Engineer: The target is the protein component of ribonuclease P from Planctomycetota. Our site spans its helical residues and neighbouring strands and loops, and the starting design is a 79-residue minibinder.

Target: MVTPGGAGLPRCVRLLRPQDFARVYEHRFSAAEGPIVVYAAPNDEPDGRVRLGLSVSRRVGSAVVRNRWKRRLREAFRTVRGGLPAATDLVVVVRGGMPPAGAEGLSQVGAWLVGLARRVTARRGYAAAGAVPSPRDDRGRGRRR

Starting binder: QEELFLLAGSNYDEDFKNEEEYISEPLKTLASFLKYRGMTLDEINAFIKEHMPSIAEKYDFEIEEDKDGEIVGVRVRKK

Folding the sequences together gives this model.
Amino acid sequence: MVTPGGAGLPRCVRLLRPQDFARVYEHRFSAAEGPIVVYAAPNDEPDGRVRLGLSVSRRVGSAVVRNRWKRRLREAFRTVRGGLPAATDLVVVVRGGMPPAGAEGLSQVGAWLVGLARRVTARRGYAAAGAVPSPRDDRGRGRRR
Amino acid sequence: QEELFLLAGSNYDEDFKNEEEYISEPLKTLASFLKYRGMTLDEINAFIKEHMPSIAEKYDFEIEEDKDGEIVGVRVRKK
Repeated sequence: MVTPGGAGLPRCVRLLRPQDFARVYEHRFSAAEGPIVVYAAPNDEPDGRVRLGLSVSRRVGSAVVRNRWKRRLREAFRTVRGGLPAATDLVVVVRGGMPPAGAEGLSQVGAWLVGLARRVTARRGYAAAGAVPSPRDDRGRGRRR
Repeated sequence: QEELFLLAGSNYDEDFKNEEEYISEPLKTLASFLKYRGMTLDEINAFIKEHMPSIAEKYDFEIEEDKDGEIVGVRVRKK
């Protein structure tokens, strides 16, 4: 049973702000395997955590299919996050297909995440190009009174 | 370093025919996200230019809405 806000990843490892997605896309380092593309950029989180953002296109399928993809990706990320490159923001884009099912499917998605993340972050120039300052501009954040 | 790493990094497959198409999908997703949060097209364009300056310098882009104001695409052309 999935409860609201309680079944997924903790908020601290999720990319939730549009500027976080924009920063990863602006870094422009990516790799693809099978149905997914992984974009990566270094982050400046002091504890070296990896964060995950998901993008599942409407052309992938129905809302049911898209939600299954998101759940599978979050499950796989939770399973493999200790083996992912530290201090990295990942955006995973699904470009088609059905989410791999069952325990074998979970292992497959985990392998894609680890393999793609390592491949992207190992490219020459990745860390040097990642000097784009993290957005710390909160002029757009609501001021609560 | 090199935009070739992005293009040569397996991002061109059957679903992406060129670099412009490869860029348009992330922009469409981002634009939809910002629209849902109540931004106007002008604000979305400004956001992309502010937070993605390298992409904005290299590409012209046009955000496409349907009659209901939903983002249905982002047309991208390399300058």

Analyst: Every structure and binding effect here is a computational prediction, not a measurement. Each round is compared with the parent, the best design so far.

Engineer: With L34→F, in the binder's first helix, is binding tightened or loosened?

Analyst: Loosened, by the look of the prediction. L34 rests against target P18, while phenylalanine finds no steady contact, and binder R37 loses P18 too. The ring may be too bulky.

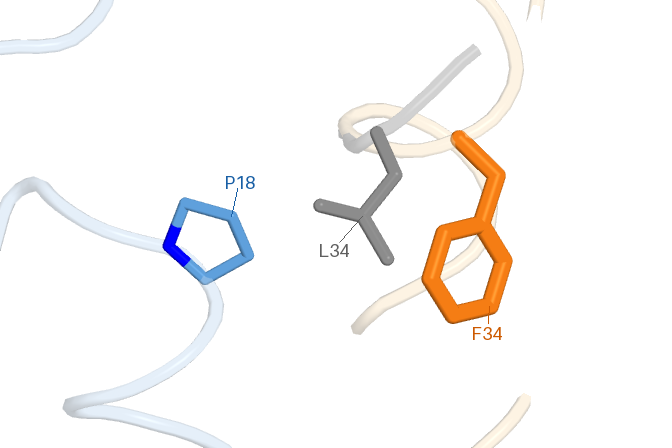
L34→F near target P18, with the old side chain gray, the new one orange and target residues blue. Only one of the repeated predictions is pictured each time, with dashes for its possible hydrogen bonds; only those that persist from model to model count as bonds in the text.

Engineer: Is R37→Q favourable or unfavourable?

Analyst: Neither; it is predicted to be about neutral, and the parent stays. Glutamine gives up arginine's contact with target P18, which seems dispensable.

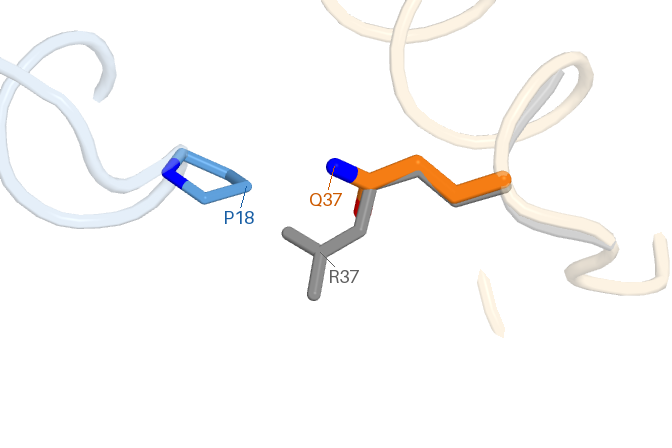
R37→Q near target P18, with the old binder laid onto the new pose.

Engineer: Would you keep L34→Y or drop it?

Analyst: Drop it; predicted binding suffers badly. Leucine's fit against target P18 gives way to a complex that can't be placed reliably. Both aromatics do worse here, suggesting limited room.

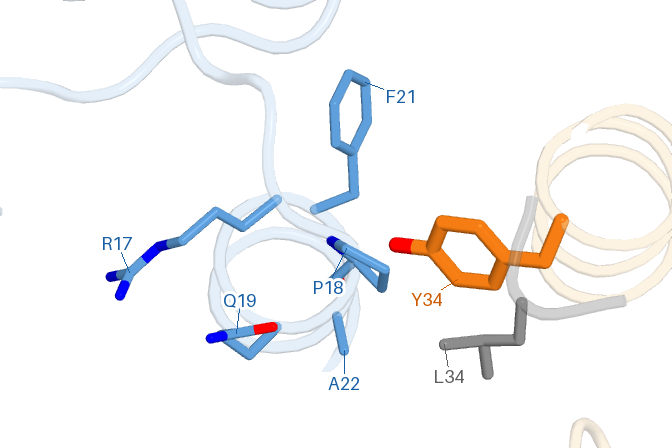
L34→Y among target R17, P18, Q19, F21 and A22.

Engineer: Does T29→N, in the same helix, tighten or loosen binding?

Analyst: It tightens it in the model, and becomes the parent. Threonine's hydrogen bond to target S55 goes, and asparagine only grazes target Y25, S55 and V93. However, the binder shifts and its Y22 settles against target R28, so the gain may come from repositioning.

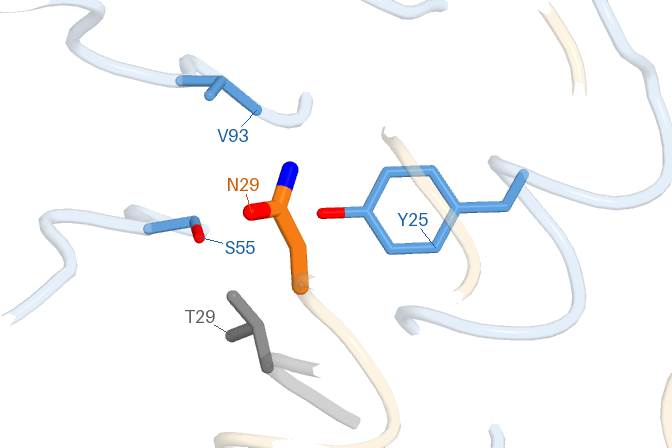
T29→N beside target Y25, S55 and V93.

Engineer: Is F33→Y favourable or unfavourable?

Analyst: Strongly unfavourable, as computed. F33 lies against target P18 and F21, but with tyrosine no convincing arrangement emerges. That nonpolar patch probably accommodates the added hydroxyl poorly.

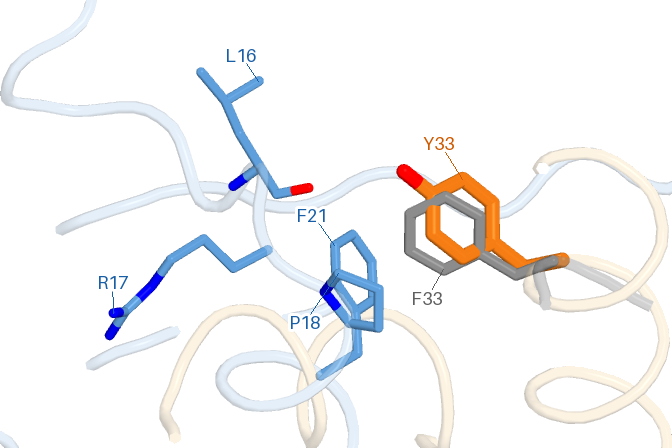
F33→Y laid onto the earlier pose, near target P18 and F21.

Engineer: Keep or drop N29→S + L30→V + P53→M?

Analyst: Drop it; modelled binding falls sharply and the pose moves. Serine hydrogen-bonds to target Y25 and S55, and methionine's backbone bonds to target E26. The shorter valine keeps target Y25 but loses A22. Lost packing may outweigh the new bonds, though no swap is isolated.

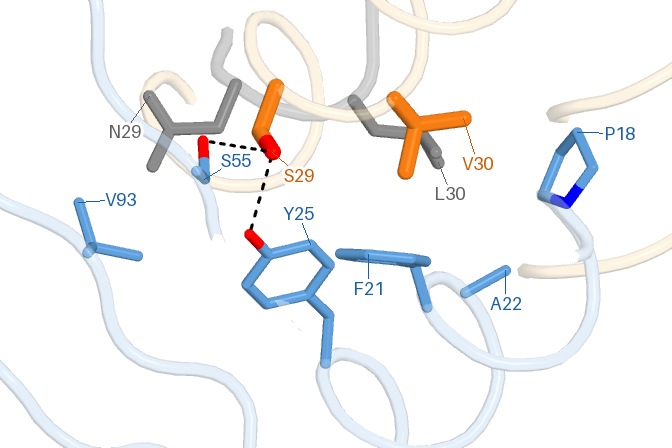
N29→S and L30→V near target A22, Y25 and S55.

Engineer: With N11→I + Y22→L + P26→G, is binding tighter or looser?

Analyst: Looser, the prediction says. Isoleucine loses a faint loop contact. Leucine touches target R28 and Y39 but lacks tyrosine's hydrogen bonds to the target backbone. Glycine gives up most of proline's packing against target Y25 and Y39, and binder E25 loses its salt bridge to target R59. Any of these could contribute.

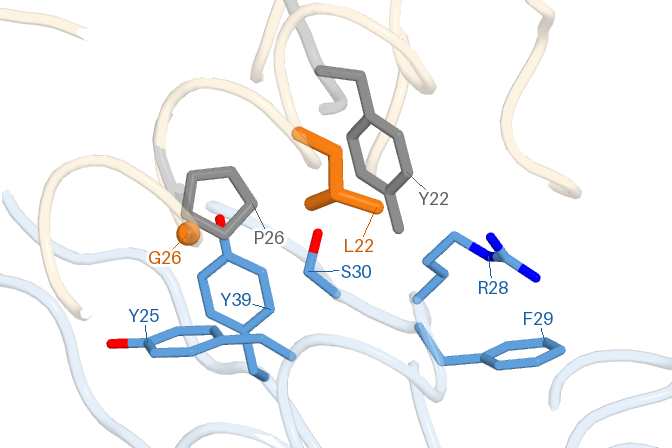
Y22→L and P26→G near target Y25, R28, F29 and Y39.

Engineer: Is M52→R, in the loop before the binder's third helix, favourable or unfavourable?

Analyst: Very unfavourable in the prediction, with no dependable pose. Methionine nestles against target A22, Y25 and E26. Despite that glutamate, burying a charge here is probably costly.

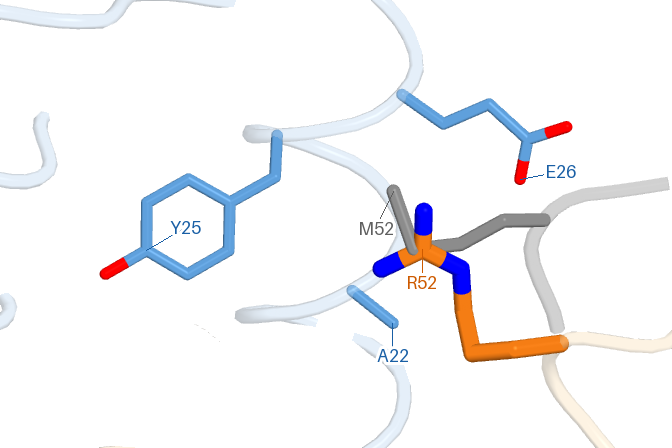
M52→R beside target A22, Y25 and E26.

Engineer: Would you keep E19→S + Y22→M + L34→I?

Analyst: No; predicted binding suffers greatly, and the binder can't be placed with confidence. E19 has no steady contact to lose, but Y22 engages target R28 and F29, and L34 meets target P18. The blame can't be assigned to one swap.

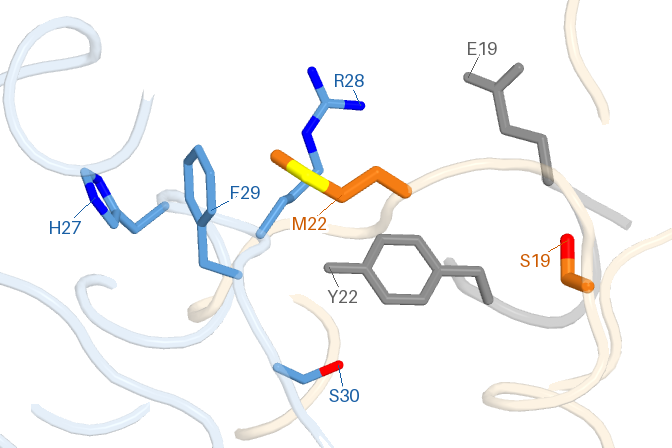
Y22→M and E19→S laid onto the earlier pose, near target R28 and F29.

Engineer: Does Y22→F + R37→E + K58→E tighten or loosen binding?

Analyst: It is predicted to tighten it, giving a new parent. In the third helix, K58 sits near target R28, like charge against like, whereas E58 forms a salt bridge with it. F22 trades the hydroxyl's hydrogen bonds for contact with target Y39 and keeps R28, while E37 lets go of target P18. The pose shifts, and binder S54 also bonds to target R28. The charge reversal is a plausible cause, but the three swaps share the credit.

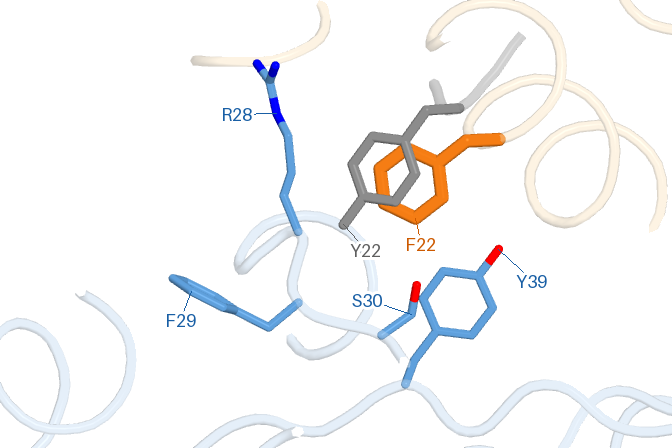
Y22→F near target R28, F29, S30 and Y39.

Engineer: Is S54→R favourable or unfavourable?

Analyst: Favourable, as modelled, and it is carried forward. Serine hydrogen-bonds to target E26 and R28. Arginine keeps only the backbone bond to E26 and lies along that residue. Opposite charges may help, although no salt bridge appears.

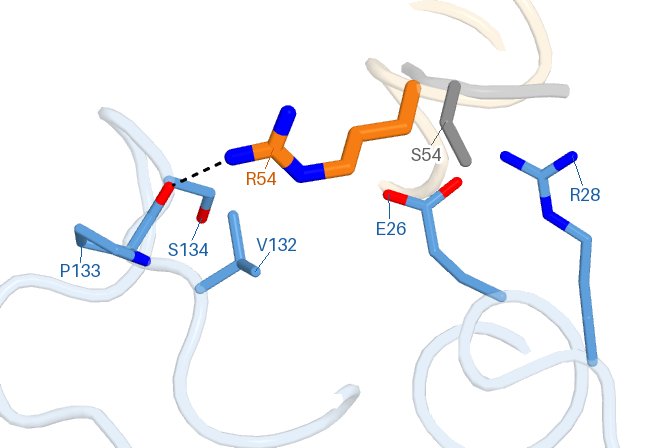
S54→R beside target E26 and R28.

Engineer: Keep or drop F5→Y + E25→Q + E70→V?

Analyst: Drop it; computed binding is much weaker. Position 5 stays without steady contact, and position 70 still only brushes target R58. Neutral glutamine loses the salt bridge to target R59, the pose shifts, and binder N11 loses its hold on target R28, F29 and S30. The missing charge is a suspect, though not isolated.

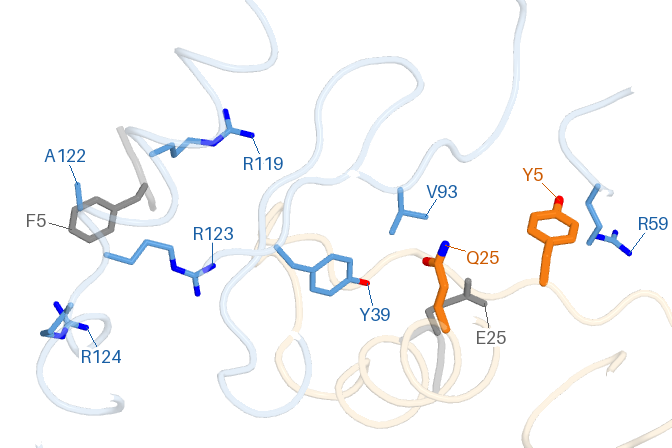
E25→Q and F5→Y, with target Y39, R59, V93 and R123 among the residues drawn.

Engineer: With E25→L alone, is binding tightened or loosened?

Analyst: Greatly loosened, going by the model. Leucine reaches target V93 but cannot pair with R59, and a new salt bridge from binder E19 to target R28 doesn't compensate. Both variants point to a need for negative charge here.

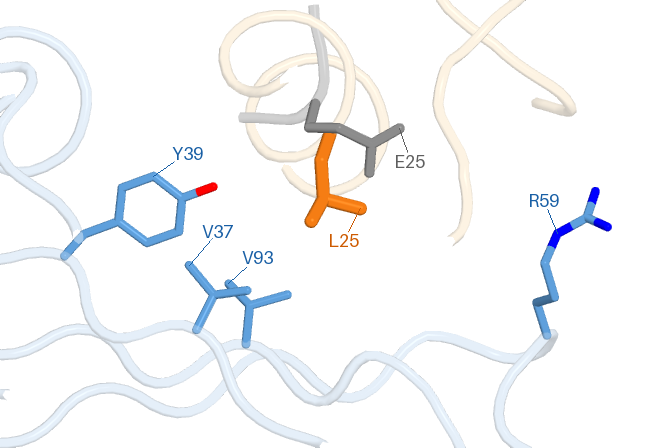
E25→L near target V37, Y39, R59 and V93.

Engineer: Is F16→M, in the loop before the first helix, favourable or unfavourable?

Analyst: Unfavourable, by prediction. Phenylalanine leans on target V37, while methionine finds no lasting partner. Binder N11, D13 and D15 also lose contacts with target S30 and A32, so the ring may brace the loop.

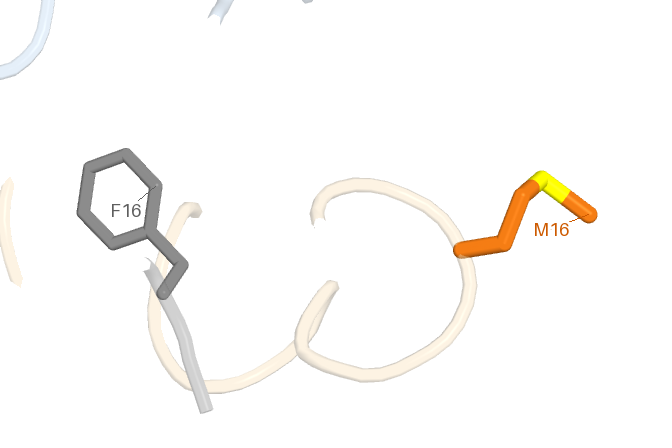
F16→M, with the old binder laid onto the new pose and no target residue close enough to draw.

Engineer: Would you keep N11→F or drop it?

Analyst: Drop it; expected binding suffers heavily. In this parent, N11 hydrogen-bonds to the backbone of target R28 and, through its own backbone, to S30 and R123. Phenylalanine offers only packing against target S30, A31 and R123, and binder D13 loses its salt bridges to target R119 and R123.

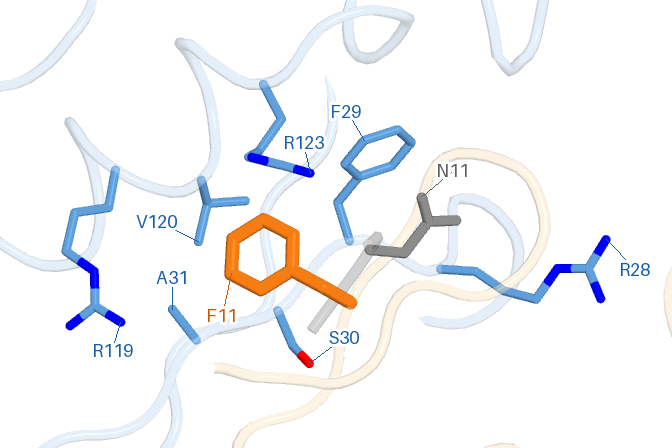
N11→F near target R28, S30, A31, R119 and R123.

Engineer: Does N11→V tighten or loosen binding?

Analyst: It loosens it sharply in the prediction. Valine holds none of asparagine's contacts, the pose moves, and binder D13 loses target A31, A32 and R119. Large and small nonpolar residues both fare badly, so the polar amide seems to matter.

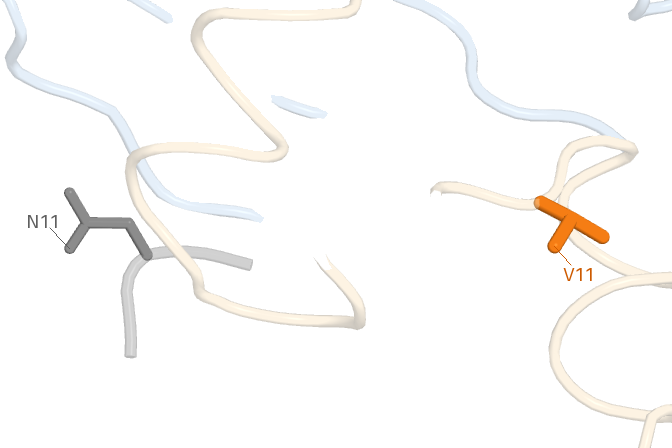
N11→V, with the old binder laid onto the new pose and no target residue close enough to draw.

Engineer: Is I55→R favourable or unfavourable?

Analyst: Highly unfavourable, as computed, and no trustworthy pose remains. I55 bonds through its backbone to target E26 and presses against R28. Another positive charge there would probably be repelled.

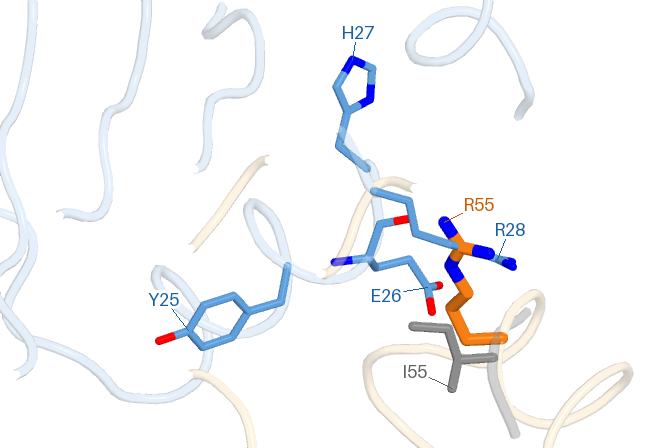
I55→R laid onto the earlier pose, near target E26 and R28.

Engineer: Which design is best overall?

Analyst: The one carrying Y22→F + T29→N + R37→E + S54→R + K58→E. It is predicted to bind far better than the start, with a confidently modelled interface.

Final binder: QEELFLLAGSNYDEDFKNEEEFISEPLKNLASFLKYEGMTLDEINAFIKEHMPRIAEEYDFEIEEDKDGEIVGVRVRKK

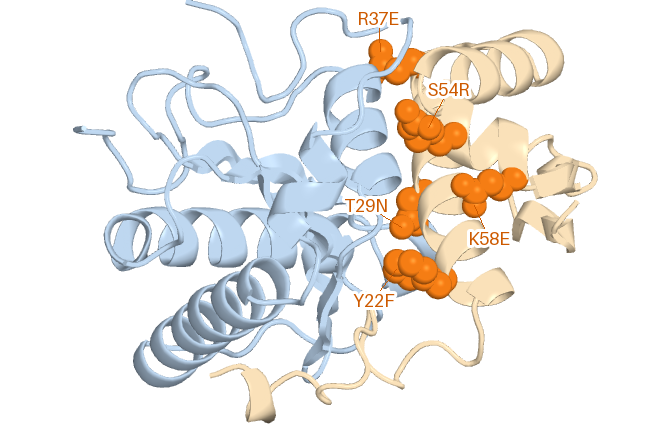
The final complex, with the target pale blue, the binder pale orange and the changed side chains as orange spheres.

Engineer: So what does this target want from a binder?

Analyst: The predictions favor a nonpolar centre, with binder L30, F33, L34, F47 and M52 covering the target helix from P18 to Y25, and binder P26 against target Y25 and Y39. Around it, they favor acids facing target arginines: E25 for R59, E58 for R28, and D13 for R119 and R123. The binder's loop does best with polar N11 and aromatic F16. Binder F22 and I55 lie against target R28, and R54 against target E26, while asparagine beats threonine at binder position 29.

At the binder's own positions, the predictions argue against aromatics at 34, a hydroxyl on the ring at 33, arginine at 52 or 55, nonpolar residues at 11, and losing the charge at 25.